The starting design was a 64-residue minibinder with three helices, modelled against bacterial ribosome-binding factor A.

Target sequence: MSEHRLKRVENLIRDQISAMIMRKVIKDPRVDSLLSISRVKVSKDIGYADVFISGIRGERQVEKAVDALNHAAGFIQHKLKGKLHLRNTPKLRFKVDTSIAESFIMSQKLKTISPLTAEEQ

Starting binder: SENEEMLREIRRLVRRAQKYDDDSELVREVRQVIRSKGGSNSGILAYLLRKARQELKVLEKEAQ

In silico complex, binder last:
């Protein structure tokens, strides 16, 4: 599988799942519409896709959302099948992206060090 | 500053998104973050900027 085709599939998956999250297609309250997909990695044989989830409300919220998304993975894969027009639609594995949570934790530490952080605006 | 520039761009993108969907959870979240201390956090702002761009892409594609 060429690098260009894999990237195209990754982008299509990202866009389609982002729309599903935004439009609340997944009927689980743990899947917040403001969750974001930070990246998608598709295996060379298009058998699996790792979908990394980030969010602004903390790591525990993202962990619960990832659990819900993995529970719904078959439903999401089925929806993708109709949208992507791929012969093989990859199985989805949702994972936590901790980079945003780490930035938020860093911001909290800065507020403890700097008593006037609200004035930085 | 970099934070002020990101806030300006976030507001611009949110206004564009509102043309397609005026009951947007993104709009409400942006307002809440700006009223809280999150408006001084470059990581939170970068997240909101990426989310705004992503939602606008979806909304524009749906409108074609």
């Amino acid at each position: 599988m060429s690098e260009h085709r894999l990237k195209r599939v990754e982008n299509l998956i990202r866009d389609q799942i982002s729309a599903m999250i935004m439009r609340k297609v997944i009927k689980d309250p743990r899947v917040d519409s403001l969750l974001s997909i930070s990246r998608v990695k598709v295996s060379k044989d298009i058998g699996y896709a790792d979908v990394f989830i980030s969010g602004i409300r903390g790591e525990r919220q993202v962990e619960k959302a990832v659990d819900a998304l993995n529970h719904a993975a078959g439903f999401i894969q089925h929806k993708l099948k109709g949208k992507l027009h791929l012969r093989n639609t990859p199985k989805l594995r949702f994972k936590v992206d901790t980079s945003i949570a780490e930035s938020f934790i860093m911001s909290q530490k800065l507020k403890t060090i700097s008593p006037l952080t609200a004035e930085e605006q | 500053s970099e934070n002020e520039e990101m806030l300006r761009e976030i507001r611009r993108l949110v206004r564009r998104a509102q043309k397609y969907d005026d009951d947007s959870e993104l709009v409400r979240e942006v307002r809440q973050v700006i009223r809280s201390k999150g408006g001084s956090n470059s990581g939170i702002l970068a997240y909101l900027l990426r989310k705004a761009r992503q939602e606008l892409k979806v909304l524009e594609k749906e409108a074609q």

All structures and binding effects described here were computed, not measured.

The binder sat with helices 2 and 3 against the target. Its Leu26, Tyr47 and Lys51 gathered around the target loop carrying Leu34, while its Glu55, Val58 and Leu59 covered Met22 on a target helix. Binder Asp21 and Glu62 formed salt bridges with target Arg23, binder Glu25 with target Lys24, and binder Glu29 with target Arg57. Each trial made swaps in the baseline, meaning the best binder up to that point.

## Trial 1

Grafting Asp21→Gln/Asn41→Pro/Lys51→Met onto the starting design greatly loosened its predicted grip. Asp21 had paired with target Arg23, Asn41 had hydrogen-bonded to target Ser107, and Lys51 to the backbone of target Ser33 and Leu35. The variant could not be placed reliably. Losing these polar links may have hurt, but no swap could be singled out.

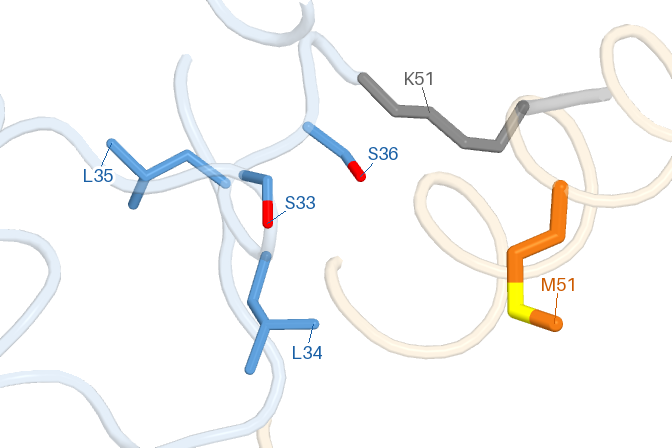
Lys51→Met beside target Ser33 to Ser36, with the old side chain gray, the new one orange and target residues blue. Dashes in these pictures mark polar contacts in a single prediction; only those that persist from model to model count as bonds in the text.

## Trial 2

For the Ser42→Pro/Lys51→Gln/Gln54→Met variant, predicted binding improved, and it became the baseline. In a shifted pose, Gln51 hydrogen-bonded to target Ser36 and the backbone of target Leu34 and Leu35. Position 54 exchanged its own bond to Ser36 for packing against target Met22, a natural partner for methionine. Position 42 made no stable contact before or after. The new arrangement looked chemically well matched, though the gain belonged to all three swaps together.

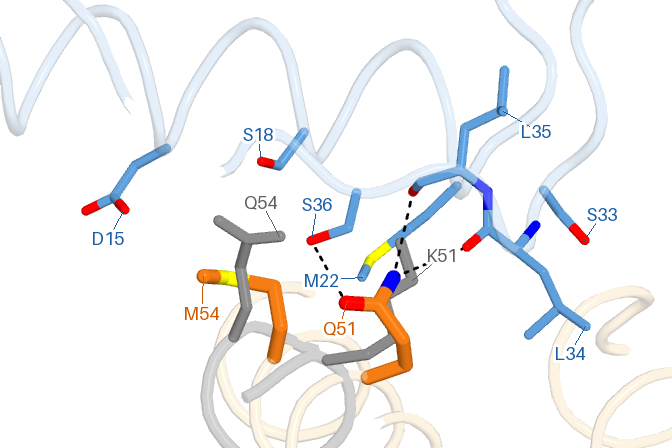
Lys51→Gln/Gln54→Met with target Met22 and Ser33 to Ser36.

## Trial 3

As a result of Lys37→His/Gly43→Leu/Ile44→Leu, computed affinity fell sharply. Lys37 had only grazed target Ile113, as had Ile44 target Ile56, and Gly43 had no regular partner. No dependable pose emerged, and such light contacts did not explain the loss.

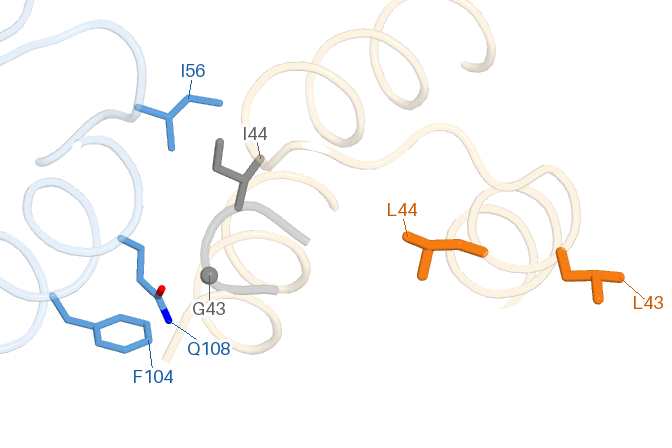
Gly43→Leu/Ile44→Leu laid onto the earlier pose, with target Ile56, Phe104 and Gln108.

## Trial 4

Binding after Leu26→Ile was predicted to be much weaker. From helix 2, Leu26 had nestled against target Met22, Ser33 and Leu34, whereas the variant found no convincing placement. Isoleucine is the same size and similarly nonpolar but branches closer to the backbone, which suggested that shape mattered here.

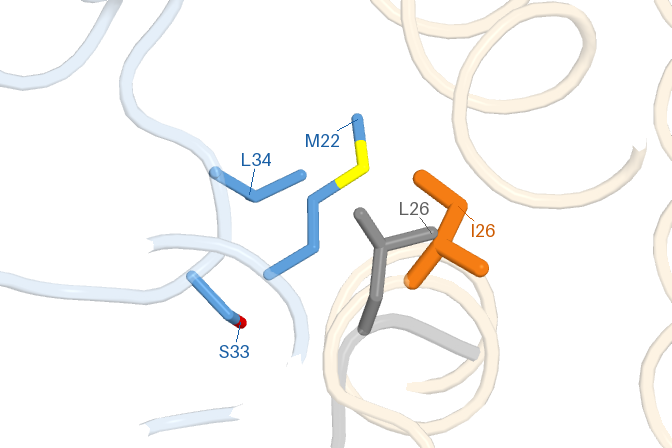
Leu26→Ile superimposed on the earlier pose, with target Met22, Ser33 and Leu34.

## Trial 5

Leu26→Phe rendered the modelled binder far less sticky toward the target. The pose was again uncertain, leaving the new contacts unknown. An aromatic ring may have been too bulky for the space leucine occupied among target Met22, Ser33 and Leu34.

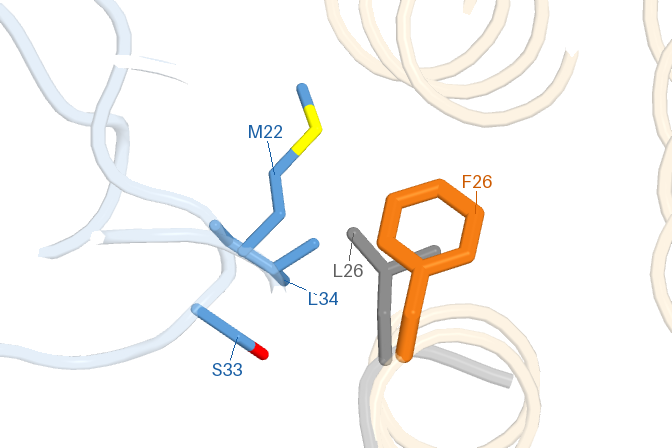
Leu26→Phe with target Met22, Ser33 and Leu34.

## Trial 6

For Glu55→Phe, the computed verdict was strongly stabilizing for binding, and the swap was kept. In the baseline, Glu55 on helix 3 had formed a salt bridge with target Arg23. Phenylalanine lay against target Met22 instead, and binder Leu48 gained contact with target Leu34. Aromatic rings pair well with methionine, and covering it was probably worth more than the charge pair.

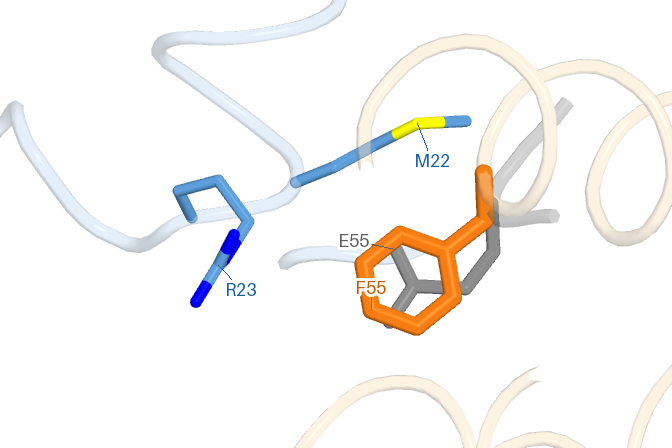
Glu55→Phe with target Met22 and Arg23.

## Trial 7

Introducing Gln51→Leu into the baseline greatly loosened its predicted grip. Gln51 had touched target Met22 and hydrogen-bonded to the backbone of target Leu34 and Leu35. Leucine, whose side chain cannot make such bonds, merely rested on Leu34. The pose moved, and binder Asp21 lost its bridge to target Arg23. The loop's backbone apparently needed a polar partner.

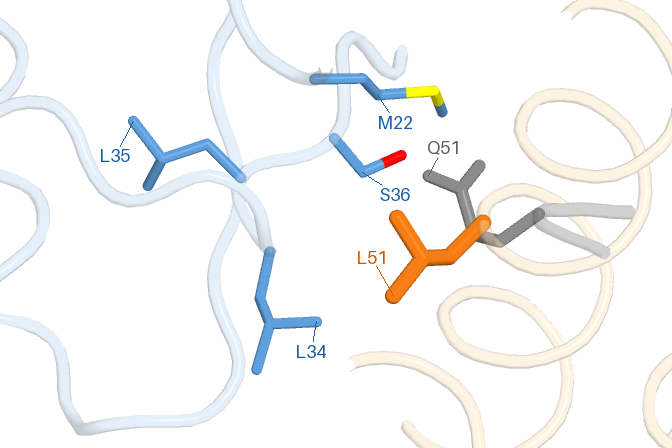
Gln51→Leu with target Met22, Leu34, Leu35 and Ser36.

## Trial 8

For the Asp21→Thr/Leu59→Phe variant, modelled binding deteriorated. Neutral threonine in the binder's loop gave up the salt bridge to target Arg23, while Phe59 leaned on that arginine as leucine had. The pose shifted, bringing binder Lys57 near the similarly charged target Arg14. The lost bridge was a plausible cause, but the swaps were not separated.

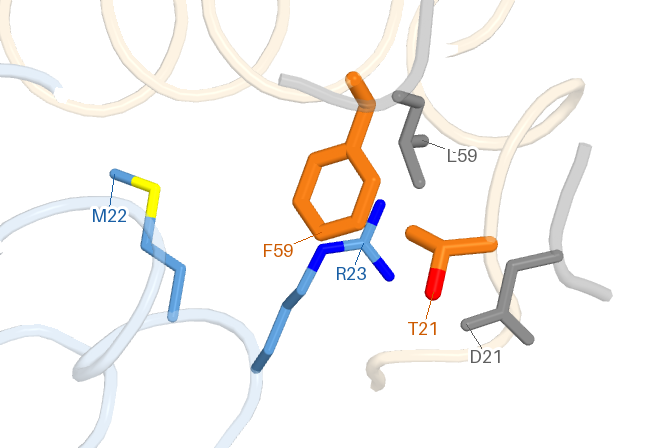
Asp21→Thr/Leu59→Phe with target Met22 and Arg23.

## Trial 9

As a result of Lys57→Pro, expected affinity dropped steeply. Lys57 had held no lasting contact in the baseline, yet the variant had no trustworthy pose. Proline lacks the backbone hydrogen that a helix relies on, so it probably distorted helix 3, which carried much of the interface.

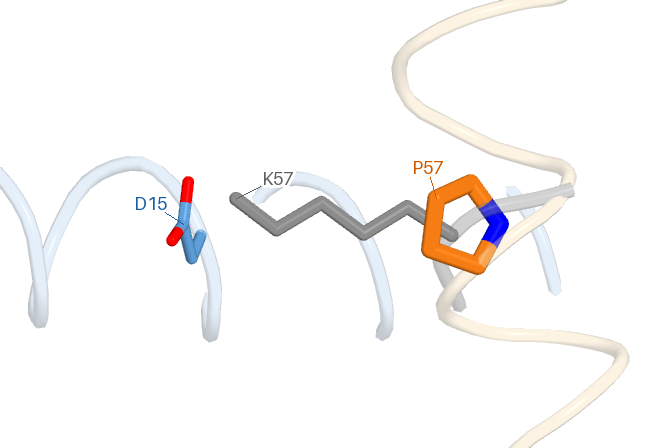
Lys57→Pro laid onto the earlier pose, with target Asp15.

## Trial 10

Binding after Asp21→Asn/Glu29→Phe/Ile44→Val was computed to be far weaker. The pose changed, and neither Asn21 nor Val44 held a target contact. Phe29 met target Leu34 and Ile56 but gave up glutamate's hydrogen bond to target Ser33. The salt bridges to target Arg23 and Arg57 both vanished, and the added nonpolar packing seemingly could not compensate.

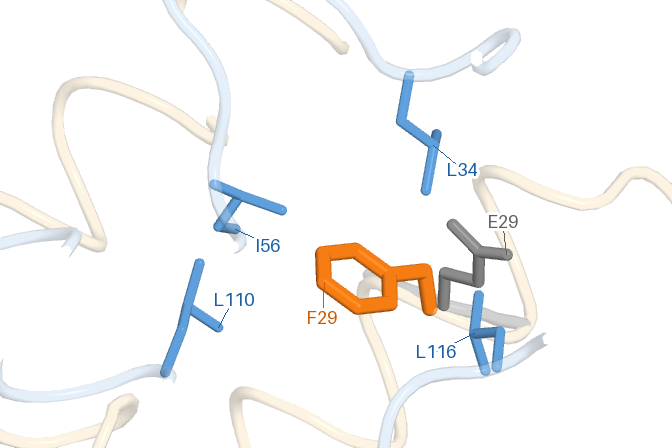
Glu29→Phe with target Leu34 and Ile56, the old binder laid onto the new pose.

## Trial 11

Phe55→Ile made the binder much less sticky in the prediction. Isoleucine still reached target Met22, but several contacts elsewhere lapsed, including that of binder Leu48 with target Leu34. A smaller, branched side chain apparently could not replace the ring's broad face.

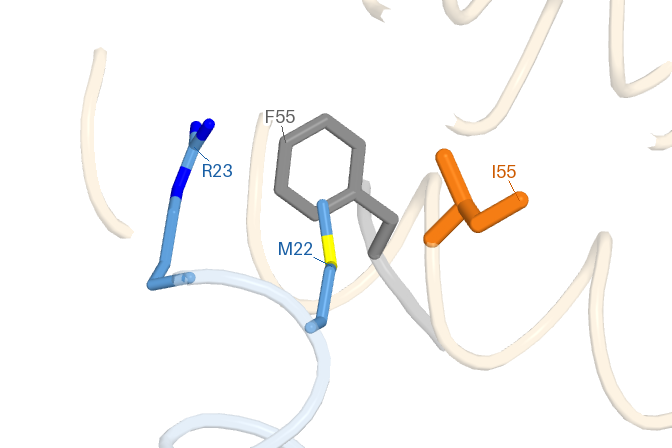
Phe55→Ile with target Met22 and Arg23.

## Trial 12

The swap Glu29→Asp was predicted to stabilize binding and entered the baseline. Like glutamate, aspartate bridged to target Arg57, hydrogen-bonded to target Ser33, touched target Leu34 and lay near the negative target Asp32. The unchanged contacts did not explain the gain.

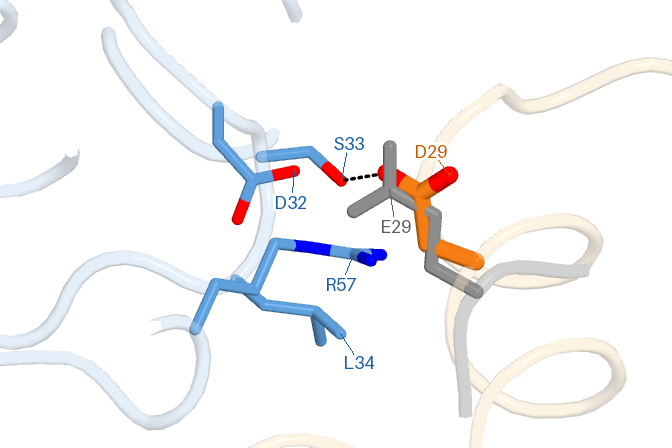
Glu29→Asp with target Asp32, Ser33, Leu34 and Arg57.

## Trial 13

Grafting Leu59→His onto the baseline severely loosened its modelled grip. Leu59, late in helix 3, had lain against target Arg23, and the variant could not be positioned with confidence. Leucine may have suited the hydrocarbon stem of arginine better than a polar ring did.

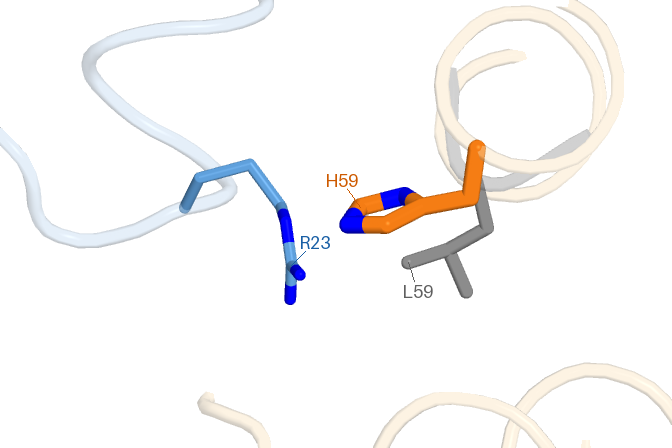
Leu59→His superimposed on the earlier pose, with target Arg23.

## Trial 14

For the Phe55→Glu variant, predicted binding deteriorated greatly. This reversal restored the salt bridge to target Arg23, gave up this position's packing on target Met22 and shifted the pose. It supported the inference from trial 6 that covering the methionine mattered more.

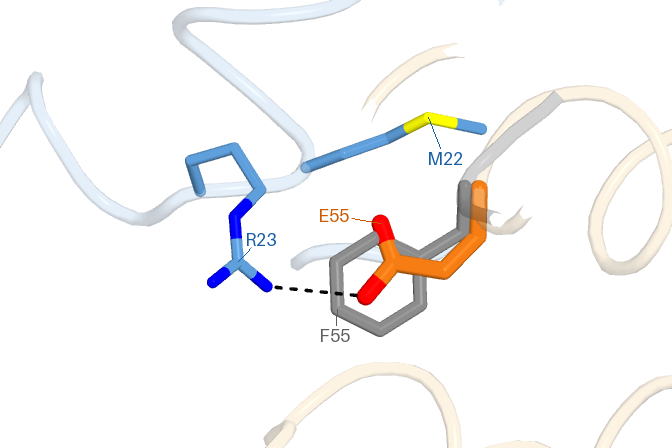
Phe55→Glu with target Met22 and Arg23.

## Trial 15

With Phe55→Met, computed affinity decreased sharply. Met55 still touched target Met22, but binder Gln51 no longer did, and binder Val58 came away from target Arg23. Taken with the isoleucine result, this suggested that position 55 benefited from a flat, rigid ring as well as nonpolar character.

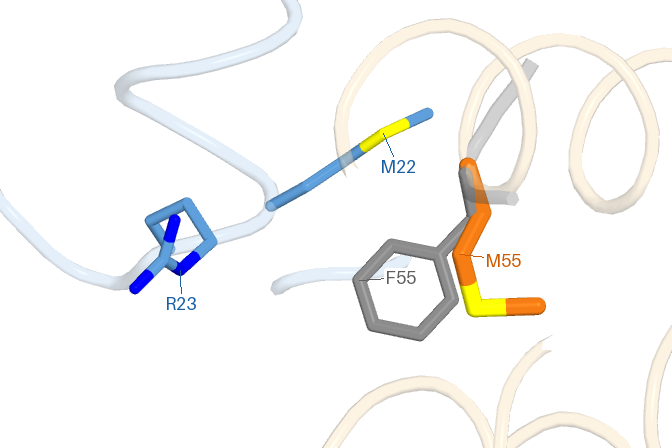
Phe55→Met with target Met22 and Arg23.

## Trial 16

Binding after Leu26→Lys/Gly43→Val was expected to be weaker. Lys26 stayed against target Ser33 and Leu34 and hydrogen-bonded to the Ser33 backbone, but lost leucine's contact with target Met22. Binder Gln51 also left Met22, while position 43 remained without a partner. Poorer coverage of the methionine may have contributed, although an effect of Val43 could not be excluded.

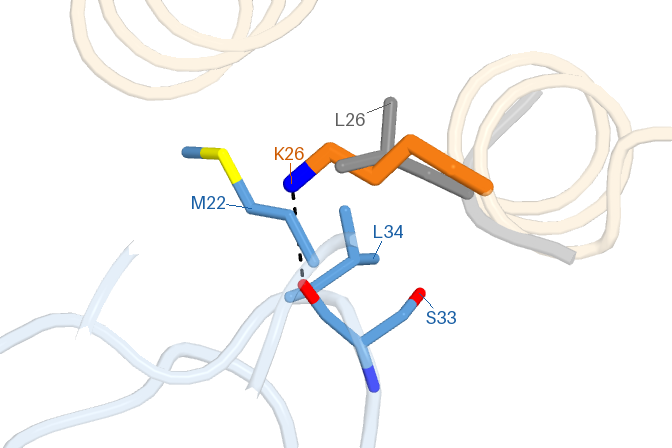
Leu26→Lys with target Met22, Ser33 and Leu34.

## Trial 17

Glu25→Asn left the modelled binder far less sticky. Asparagine, on helix 2, still touched target Lys24 but had no charge to sustain the salt bridge. The pose shifted, and binder Tyr47 lost its bond to the backbone of target Ser36. The charge pair probably helped hold the binder in register.

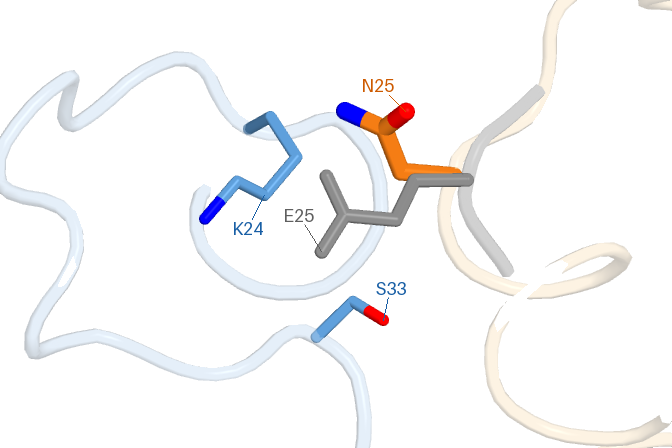
Glu25→Asn with target Lys24 and Ser33.

## Trial 18

For Leu7→Lys/Arg31→Lys, the computed verdict was stabilizing for binding, and both swaps were carried forward. Neither position, on helices 1 and 2 respectively, touched the target consistently before or after. The backbone of binder Leu26 gained a hydrogen bond to target Ser33, but the contacts did not reveal how the swaps helped.

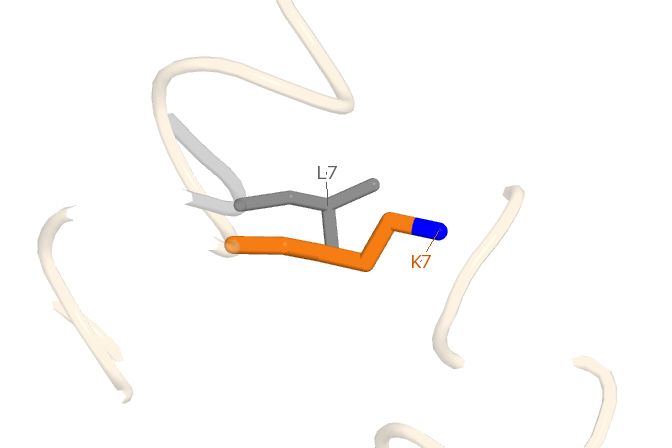
Leu7→Lys, with no target residue close enough to draw.

## Trial 19

Putting Asp29→Glu into the baseline left its predicted grip about the same, so Asp29 stayed. Glutamate kept the bridge to target Arg57 and the packing on target Leu34. It lost both the bond to target Ser33 and the unfavorable approach to target Asp32, changes that may have cancelled. The earlier advantage of aspartate therefore looked dependent on context.

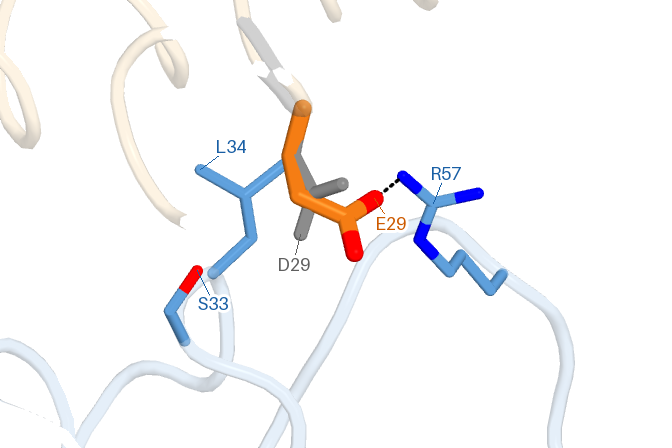
Asp29→Glu with target Ser33, Leu34 and Arg57, the old binder laid onto the new pose.

## The resulting design

The best design came from trial 18 and was predicted to bind far better than the start, with a confidently modelled interface. It carried Leu7→Lys/Glu29→Asp/Arg31→Lys/Ser42→Pro/Lys51→Gln/Gln54→Met/Glu55→Phe.

Final binder: SENEEMKREIRRLVRRAQKYDDDSELVRDVKQVIRSKGGSNPGILAYLLRQARMFLKVLEKEAQ

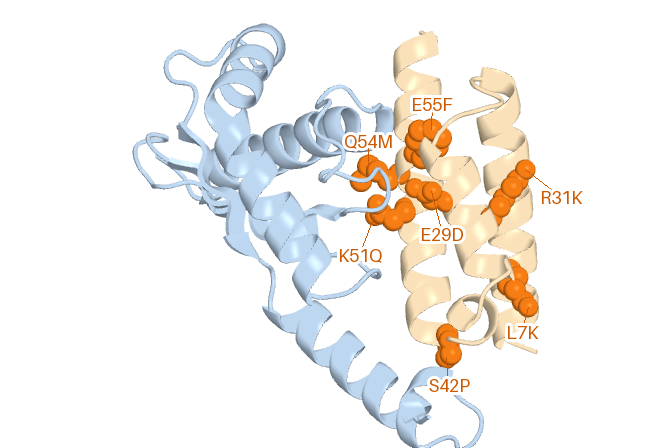
The whole final complex, with the target pale blue, the binder pale orange and side chains that differ from the start as orange spheres.

The predictions favored a binder that surrounded target Met22 with well-fitted nonpolar side chains: leucine at 26 and phenylalanine at 55, joined by a methionine at 54 that was never tested alone. Along target Leu34 to Ser36 they favored hydrogen-bonding partners, supplied by binder Gln51 and the unvaried Tyr47.

Around that center, they favored acidic residues at binder positions 21, 25 and 29, facing target Arg23, Lys24 and Arg57. The evidence was cleanest at 25, and either acid served at 29. Binder Leu59 and Glu62 added packing and a second salt bridge at Arg23. The changes to avoid, by these predictions, were neutralizing the acids at 21, 25 and 29, reshaping Leu26, removing the ring at 55, making 51 nonpolar, placing histidine at 59 and putting proline deep within helix 3.